# A nanobody against a RelE/ParE family toxin

The surface this nanobody covers is formed mainly by the target's helices and a neighboring strand, and it mixes hydrophobic side chains with polar and charged ones. The target is a type II toxin-antitoxin RelE/ParE family toxin from Cyanophyceae. All structures and effects on binding described here come from computation, not experiment.

Target sequence: MTHRILITPLANQDIDAHVNYLRVYNEKAAFRLFDAIRLTLTQIAKIPKIGVSYPLQNSRLAGLRKWPVKDFSNYIIFYLEKPEQIEVVRILHGARDVRFVLENDSSLD

Starting nanobody: QVQLQESGGGLVQAGGSLRLSCAASGRLFRLYAMGWFRKAPGKEREFVAAIDSDGDSTYYADSVKGRFAFSRDNAKNTVYLQMNSLKPEDTAVYYCVAIMIFDPDNPDNYAGAYWGQGTQVTVSS

The predicted pose of the binder on its target:
């Protein structure tokens, strides 16, 4: 049983921003980050409950889980499990105030 | 951010050919696998073809194998779908897609990141 993956517009923007930022300093690492995100999302689709529960007061994100990108653990995937679907809400760098960002998130609006 | 614009659709007689183009904007185009999907009236959107990010592997729905050829030119940020031996059943709106996740063993299990607006292909008998 495999869930489909839906990537929100903000999560797509997160990916683009992270990869573009790394390209300035290390193009090969940036491409590996892109591939690692793909691989990690595929793993989440196969095992939706693999991520750690990440409770917030933002009710739109009730049930949120987090899971680090393989080999790039400073990049964290935040997602929701839905019937037959994984919704990727954001992909954030762990140095940010991720709780503040997510409490104010509008990815699902 | 990737913006996609399809062109090359139109009206053609059965047995004829068309070449669809999809021009992409954005610095990350070359990282994406690219795909074509089509939507005909009364049918669900269906997979047509996919090409990996470097162009080395192409994949086709059984209904178009041997008739369609998918190629990409990363220097021009453009992909092409050569459609030969067209049939009335090929009539549809064709969508170009930048694909984040594609499983060639299960083409219905994909994650499209960016979609074009579509181009109409009409094949008359």
């Amino acid at each position: 049983m495999t869930h489909r993956i839906l990537i929100t517009p903000l999560a797509n923007q997160d990916i683009d921003a992270h990869v573009n930022y790394l390209r300035v300093y290390n193009e090969k690492a940036a491409f590996r980050l892109f591939d690692a995100i793909r691989l990690t999302l595929t793993q989440i689709a196969k095992i939706p409950k693999i991520g750690v529960s990440y409770p917030l007061q933002n009710s739109r994100l009730a049930g949120l889980r987090k899971w680090p990108v393989k080999d790039f653990s400073n990049y964290i995937i935040f997602y929701l499990e839905k019937p037959e679907q994984i919704e990727v809400v954001r992909i954030l760098h762990g140095a940010r105030d991720v709780r503040f960002v997510l409490e104010n998130d509008s990815s699902l609006d | 951010q990737v913006q996609l614009q399809e062109s090359g659709g139109g009206l053609v007689q059965a047995g004829g050919s068309l070449r669809l183009s999809c021009a992409a904007s954005g610095r990350l185009f070359r990282l994406y696998a690219m795909g074509w999907f089509r939507k005909a009236p009364g049918k669900e959107r269906e997979f047509v073809a996919a090409i990996d990010s470097d162009g080395d592997s192409t994949y086709y729905a059984d209904s178009v194998k041997g008739r369609f050829a998918f190629s990409r030119d990363n220097a021009k940020n453009t992909v092409y779908l050569q459609m030969n031996s067209l049939k009335p059943e090929d009539t549809a709106v064709y969508y170009c897609v930048a694909i984040m996740i594609f499983d060639p063993d299960n083409p219905d299990n994909y994650a499209g990141a960016y979609w074009g607006q579509g181009t109409q292909v009409t094949v008359s008998s």

Numbering runs sequentially along each chain, with no antibody scheme. Substituted residues always belong to the binder, and the partners they touch belong to the target. Each variant is built from and compared with the working design, the best one so far.

## Y114F

Problem. Tyr114 in CDR3 rests against the target's Asn12 and hydrogen-bonds to Asp16. Does Y114F affect binding?

Solution. It doesn't appear to in the model, and Tyr114 stays. Phenylalanine loses the hydrogen bond but lies against both residues, suggesting that the ring matters more than its hydroxyl.

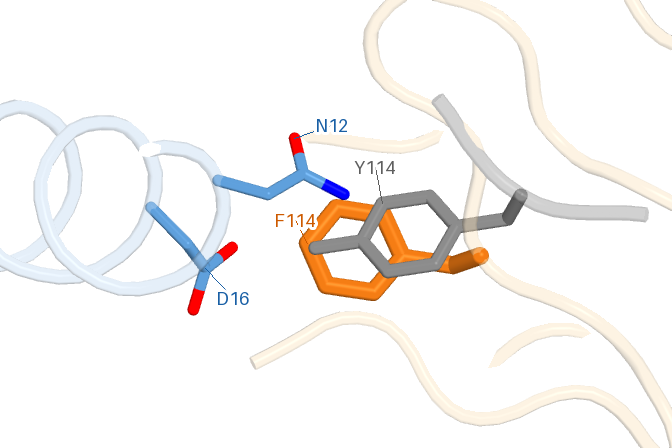
Y114F beside Asn12 and Asp16, with the old side chain gray, the new one orange and target residues blue. These views use one predicted model apiece and draw its polar contacts as dashes; the text goes by what most predictions agree on, which may be fewer bonds.

## L31I

Problem. Leu31 in CDR1 contacts the target's Phe31 and Phe34, and its backbone hydrogen-bonds to Arg38. Would the L31I variant bind more weakly or more strongly?

Solution. More weakly, by prediction, so Leu31 stays. Isoleucine keeps the aromatic contacts but loses the backbone bond. Branching next to the backbone may fit this spot less well.

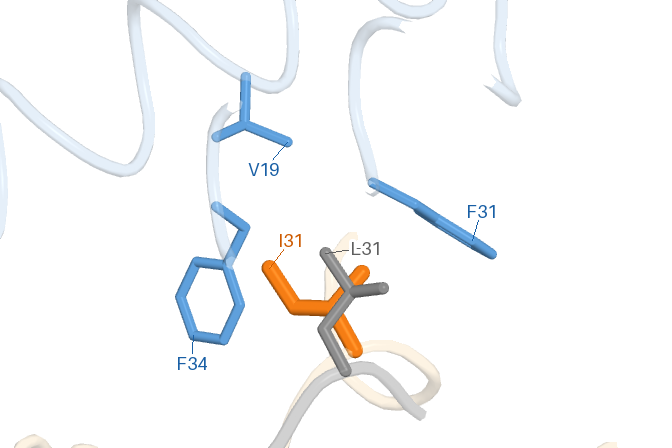
L31I with target Val19, Phe31 and Phe34.

## L31E

Problem. Would L31E, which replaces the same leucine against the target's Phe31 and Phe34, outcompete the working design?

Solution. No, it is predicted to lose badly and is dropped. No reliable binding arrangement emerges, probably because burying a carboxylate against aromatic rings is costly.

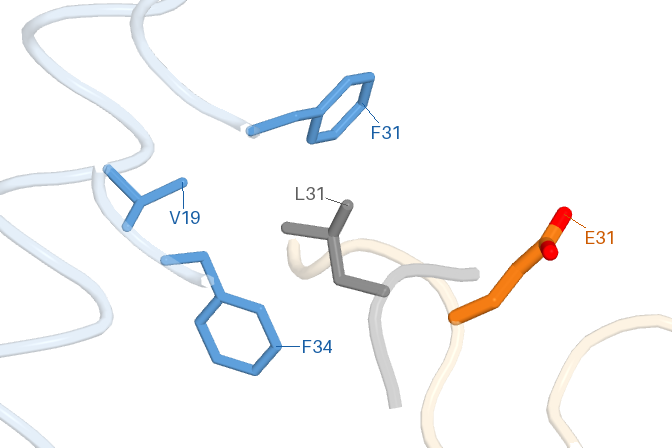
L31E with target Val19, Phe31 and Phe34.

## Y32W

Problem. Tyr32 in CDR1 hydrogen-bonds to the target's Asp16 and leans on Phe34. What happens to affinity with Y32W?

Solution. Predicted affinity falls, and Tyr32 stays. Tryptophan still meets Phe34 but makes no bond to Asp16. Tyrosine seems better shaped to serve both partners.

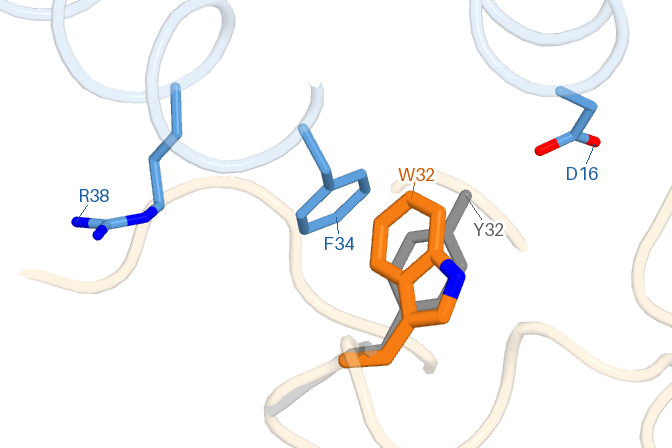
Y32W with target Asp16, Phe34 and Arg38.

## L28I

Problem. Leu28 in CDR1 lies across the target's Asp16, Val19 and Asn20. Is binding better after L28I?

Solution. It is essentially unchanged in the model, so Leu28 stays. Isoleucine touches only Asp16, while the binder's Tyr114 gains contacts with Asn12 and Asp16 that may compensate.

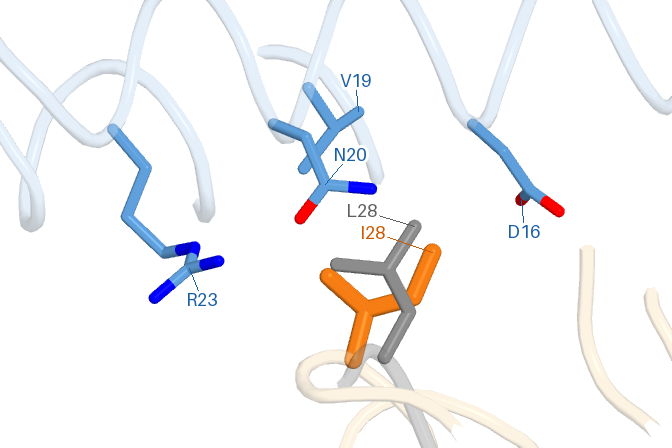
L28I with target Asp16, Val19, Asn20 and Arg23.

## M100L

Problem. Met100 in CDR3 sits among the target's Ile7, Ile15, Phe34 and Arg38. Does M100L affect binding?

Solution. It seems to: predicted binding improves, and Leu100 joins the working design. Leucine gives up Ile15, keeps the other partners and adds a backbone hydrogen bond to Arg38. A less flexible hydrophobic side chain may settle more readily into this patch.

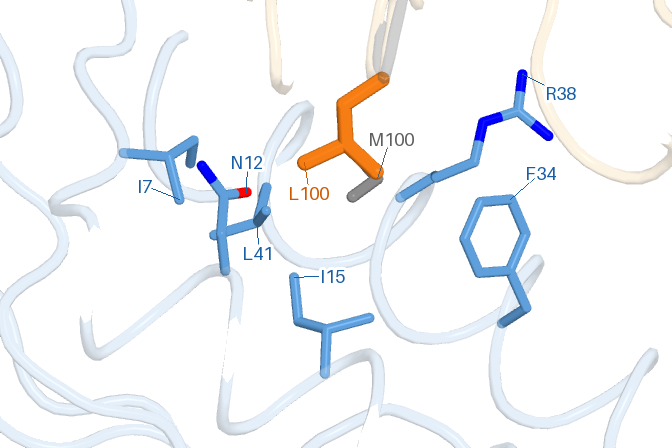
M100L with target Ile7, Ile15, Phe34 and Arg38.

## L100K/I101V/D103P/Y114H

Problem. In CDR3, Leu100 touches the target's Ile7, Phe34 and Arg38, Ile101 touches Leu41, Asp103 has no stable partner, and Tyr114 meets Asn12 and Asp16. Would L100K/I101V/D103P/Y114H bind more weakly or more strongly?

Solution. Far more weakly, the model predicts, and the set is discarded. No dependable complex is found. Lysine in a hydrophobic patch is a plausible cause, but the substitutions cannot be separated.

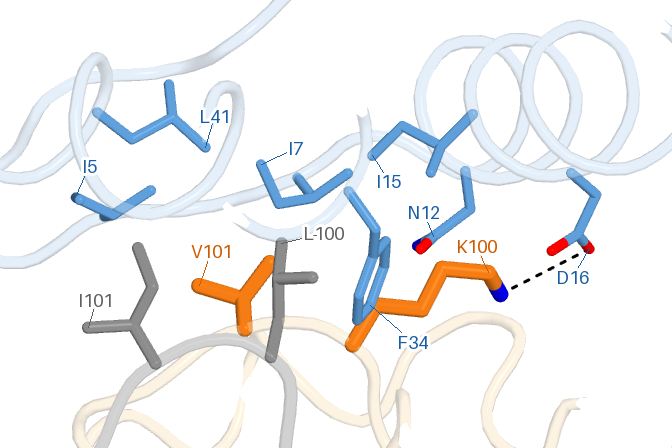
L100K and I101V with target Ile5, Ile7, Ile15, Phe34 and Leu41.

## L28T

Problem. Leu28 still covers the target's Asp16, Val19 and Asn20. Would L28T outcompete the working design?

Solution. Yes, it is predicted to, and Thr28 is carried forward. Threonine stays against Asp16 and Val19 and adds a hydrogen bond to Asp16. Since similarly branched isoleucine brings no gain, the hydroxyl is the likely advantage.

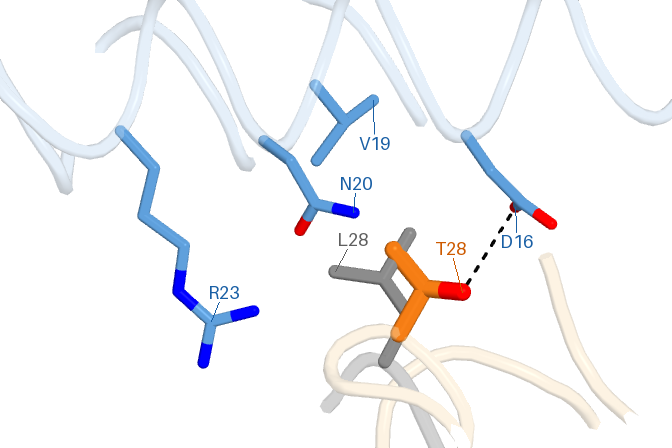
L28T with target Asp16, Val19, Asn20 and Arg23.

## A33S/D105E/N109R/A113S

Problem. Ala33 in CDR1 and Asp105 in CDR3 have no lasting target contact. Also in CDR3, Asn109 touches the target's Met1 and hydrogen-bonds to its backbone, and the Ala113 backbone bonds to Asn12. What happens to affinity with A33S/D105E/N109R/A113S?

Solution. Computed affinity rises, and the whole set is kept. Ser113 adds a further hydrogen bond to Asn12, Arg109 lies against the target's Arg4 despite their like charges, and Ser33 and Glu105 find no regular partner. The serine bond is an attractive explanation, though this variant does not isolate it.

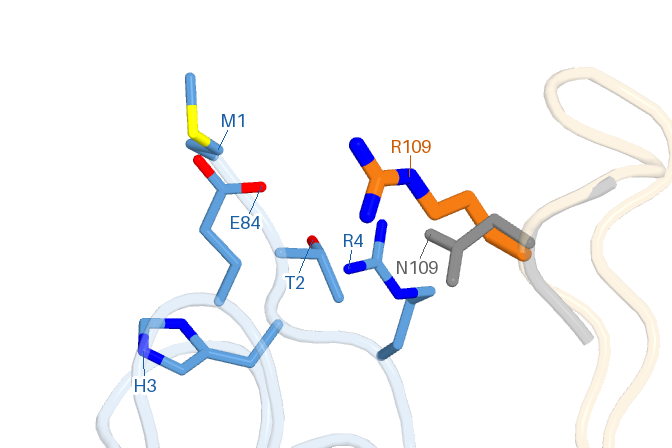
N109R with target Met1, Thr2, His3 and Arg4.

## F102L/Y110N/G112V

Problem. In CDR3, Phe102 and Gly112 have no consistent target contact, and Tyr110 only grazes the target's Ile5. Is binding better after F102L/Y110N/G112V?

Solution. Better, yes, by prediction, and all are carried forward. None of the new residues holds a contact with the target, so the contacts do not explain the gain. A change in loop shape is one possibility.

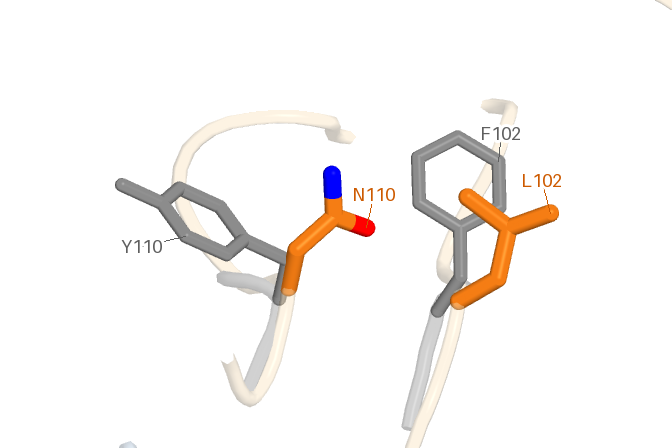
Y110N and F102L, with no target residue near enough to draw.

## R27S

Problem. Arg27 in CDR1 makes a backbone hydrogen bond to the target's Arg23, with their positive charges close together. Does R27S affect binding?

Solution. It doesn't appear to in the calculation, so Arg27 stays. Serine keeps the backbone bond, removes the like-charge pairing and bonds to Asn20. Water may screen these interactions enough that they count for little.

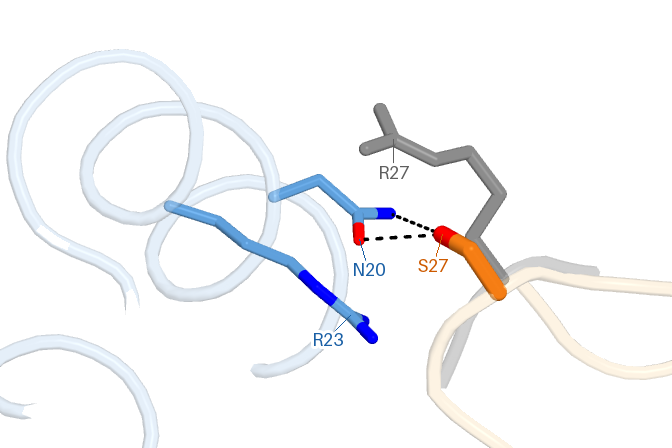
R27S with target Asn20 and Arg23.

## R109Y

Problem. Arg109 now hydrogen-bonds to the backbone of the target's Thr2 and sits near Arg4. Would the R109Y variant bind more weakly or more strongly?

Solution. Probably neither: the predictions are roughly equal, and Arg109 stays. Tyrosine lies along Thr2, His3 and Arg4, apparently an even trade of a hydrogen bond for surface contact.

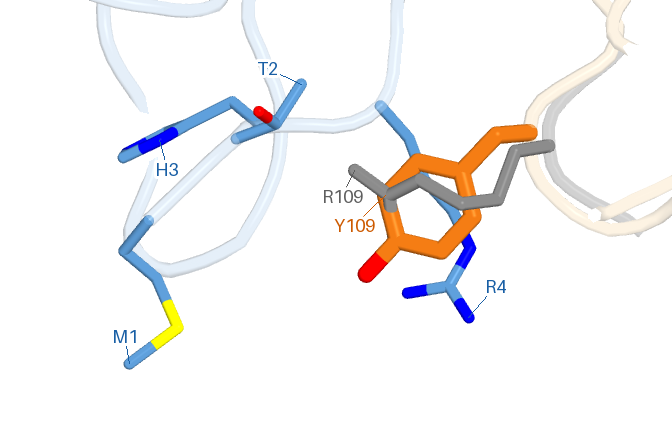
R109Y with target Met1, Thr2, His3 and Arg4.

## R27Q

Problem. Arg27 remains beside the target's Arg23, bonded through its backbone. Would R27Q outcompete the working design?

Solution. Plausibly not; they look evenly matched in the model, and Arg27 stays. Glutamine preserves the backbone bond, and removing the charge again seems to matter little.

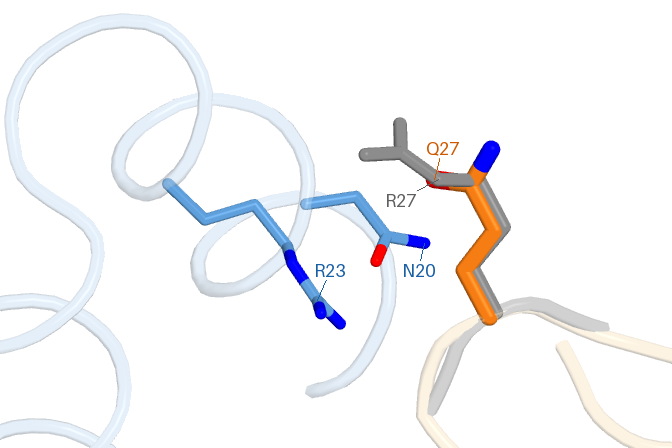
R27Q with target Asn20 and Arg23.

## R27Q/L31W/R109D

Problem. Arg27 adjoins the target's Arg23, Leu31 contacts Phe31 and Phe34, and Arg109 bonds to Thr2 near Arg4. What happens to affinity with R27Q/L31W/R109D?

Solution. Predicted affinity falls, and the set is dropped. Gln27 bonds to Arg23, Asp109 forms a salt bridge with Arg4, and Trp31 additionally reaches Val19, Arg23 and Ala30. However, the binder's Thr28 loses its hold on Asp16. The bulky tryptophan may displace CDR1, although its effect is not isolated.

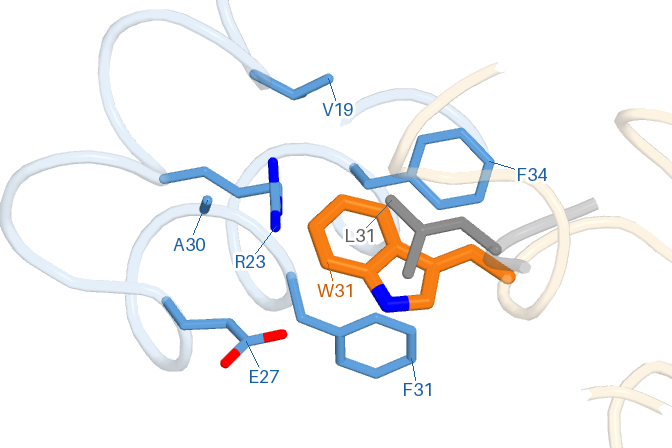
L31W with target Val19, Arg23, Ala30, Phe31 and Phe34.

## R27H

Problem. Is binding better after R27H replaces the arginine whose backbone bonds to the target's Arg23?

Solution. No, predicted binding is about the same, and Arg27 stays. Histidine keeps that bond, as serine and glutamine do, suggesting that this position works mainly through its backbone.

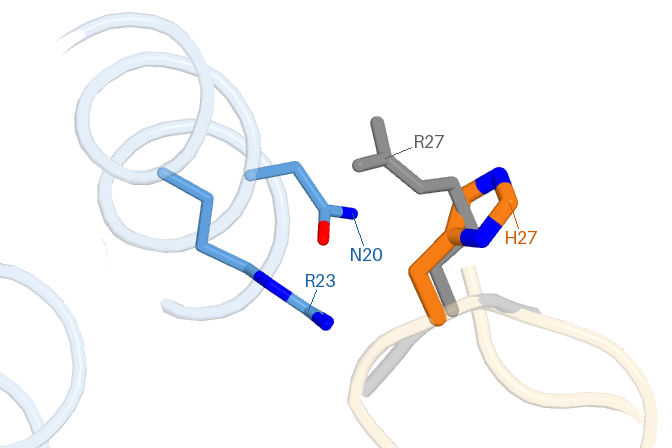
R27H with target Asn20 and Arg23.

## D108E

Problem. Asp108 in CDR3 makes a backbone hydrogen bond to the target's Arg4. Does D108E affect binding?

Solution. Not noticeably in the model, so Asp108 stays. Glutamate has no persistent target contact, which suggests that the lost bond contributes little.

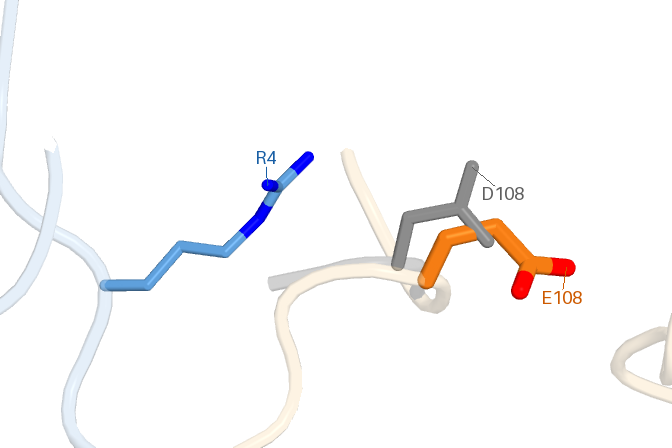
D108E with target Arg4.

## T28L/L100M/R109N/S113A

Problem. Thr28 hydrogen-bonds to the target's Asp16, Leu100 sits against Ile7, Phe34 and Arg38, Arg109 bonds to Thr2, and Ser113 bonds to Asn12. Would T28L/L100M/R109N/S113A bind more weakly or more strongly?

Solution. Much more weakly, by prediction, and the set is rejected. These returns to the starting residues remove the side-chain bonds from positions 28 and 113 and the bond to Thr2. Met100 touches more of the target, adding Ile15 and Ile37, and keeps the backbone bond to Arg38. That bond alone is therefore unlikely to explain leucine's earlier advantage.

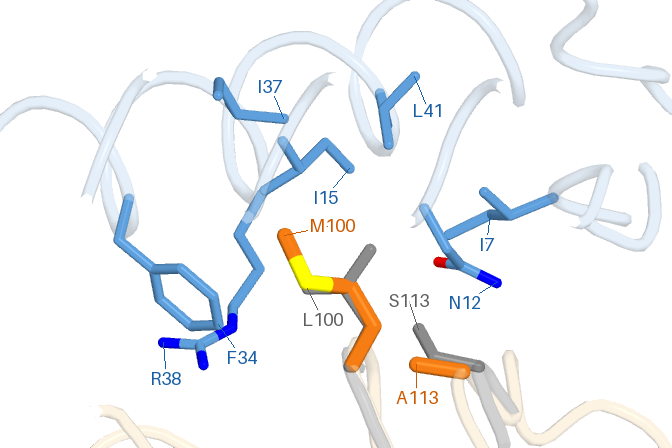
L100M and S113A with target Ile7, Asn12, Ile15, Phe34, Ile37 and Arg38.

## I101R

Problem. Ile101 in CDR3 rests on the target's Arg38 and Leu41. Would I101R outcompete the working design?

Solution. No, it is expected to lose by a wide margin, and Ile101 stays. Arginine leaves both partners and touches Ile5 instead. A positive charge probably suits neither the hydrophobic Leu41 nor the positive Arg38.

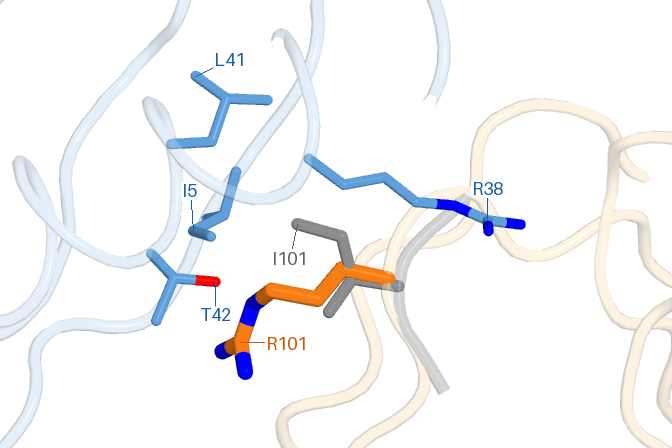
I101R with target Ile5, Arg38, Leu41 and Thr42.

## T28I/Y32I/R109K

Problem. Thr28 and Tyr32 both hydrogen-bond to the target's Asp16, and Arg109 bonds to the Thr2 backbone. What happens to affinity with T28I/Y32I/R109K?

Solution. Modelled affinity falls sharply, and the set is discarded. Lys109 keeps the Thr2 bond, Ile28 touches Val19 and Ile32 touches Phe34, but neither isoleucine can bond to Asp16. Losing those hydroxyls is the likeliest cause, though no single substitution can be blamed.

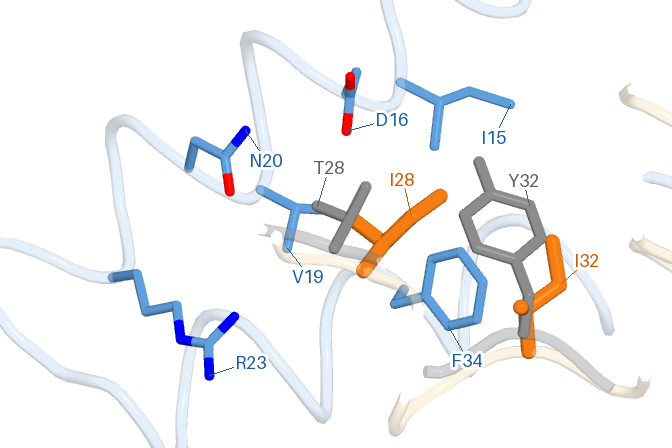
T28I and Y32I with target Asp16, Val19 and Phe34.

## The resulting design

The best design overall carries L28T/A33S/M100L/F102L/D105E/N109R/Y110N/G112V/A113S. It is predicted to bind far better than the starting nanobody, with a confidently modelled interface.

Final nanobody: QVQLQESGGGLVQAGGSLRLSCAASGRTFRLYSMGWFRKAPGKEREFVAAIDSDGDSTYYADSVKGRFAFSRDNAKNTVYLQMNSLKPEDTAVYYCVAILILDPENPDRNAVSYWGQGTQVTVSS

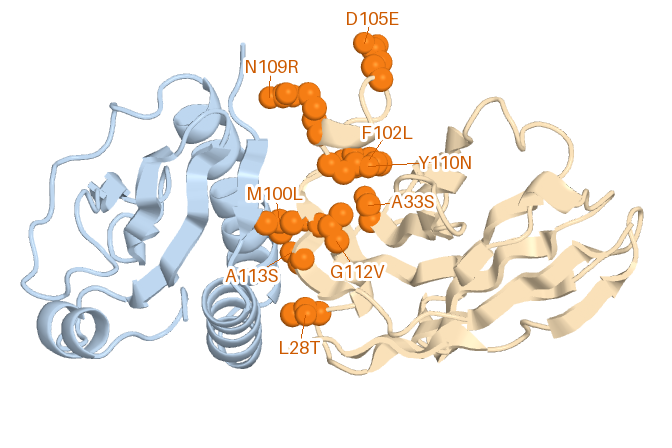
The whole final complex, with the target pale blue, the binder pale orange and side chains that differ from the start as orange spheres.

## What this target wants from a binder

The predictions favor aliphatic side chains on the target's hydrophobic surface: binder Leu31 against Phe31 and Phe34, Leu100 against Ile7 and Phe34, and Ile101 against Leu41. Shape matters too, since leucine does better than isoleucine at position 31 and methionine at position 100.

Beside that surface, they favor hydroxyl groups. Binder Thr28 and Tyr32 hydrogen-bond to the target's Asp16, and Ser113 bonds to Asn12, although its benefit is seen only alongside other substitutions. Position 114 accepts either tyrosine or phenylalanine. Positions 27, 108 and 109 tolerate the single substitutions tried, and removing the like-charge pairings at 27 or 109 brings no predicted gain.

The predictions argue against glutamate at 31, arginine at 101 and tryptophan at 32. Combinations that put lysine at 100 or tryptophan at 31, or strip the hydroxyls from 28 and 32, also fare poorly, even when they add contacts elsewhere.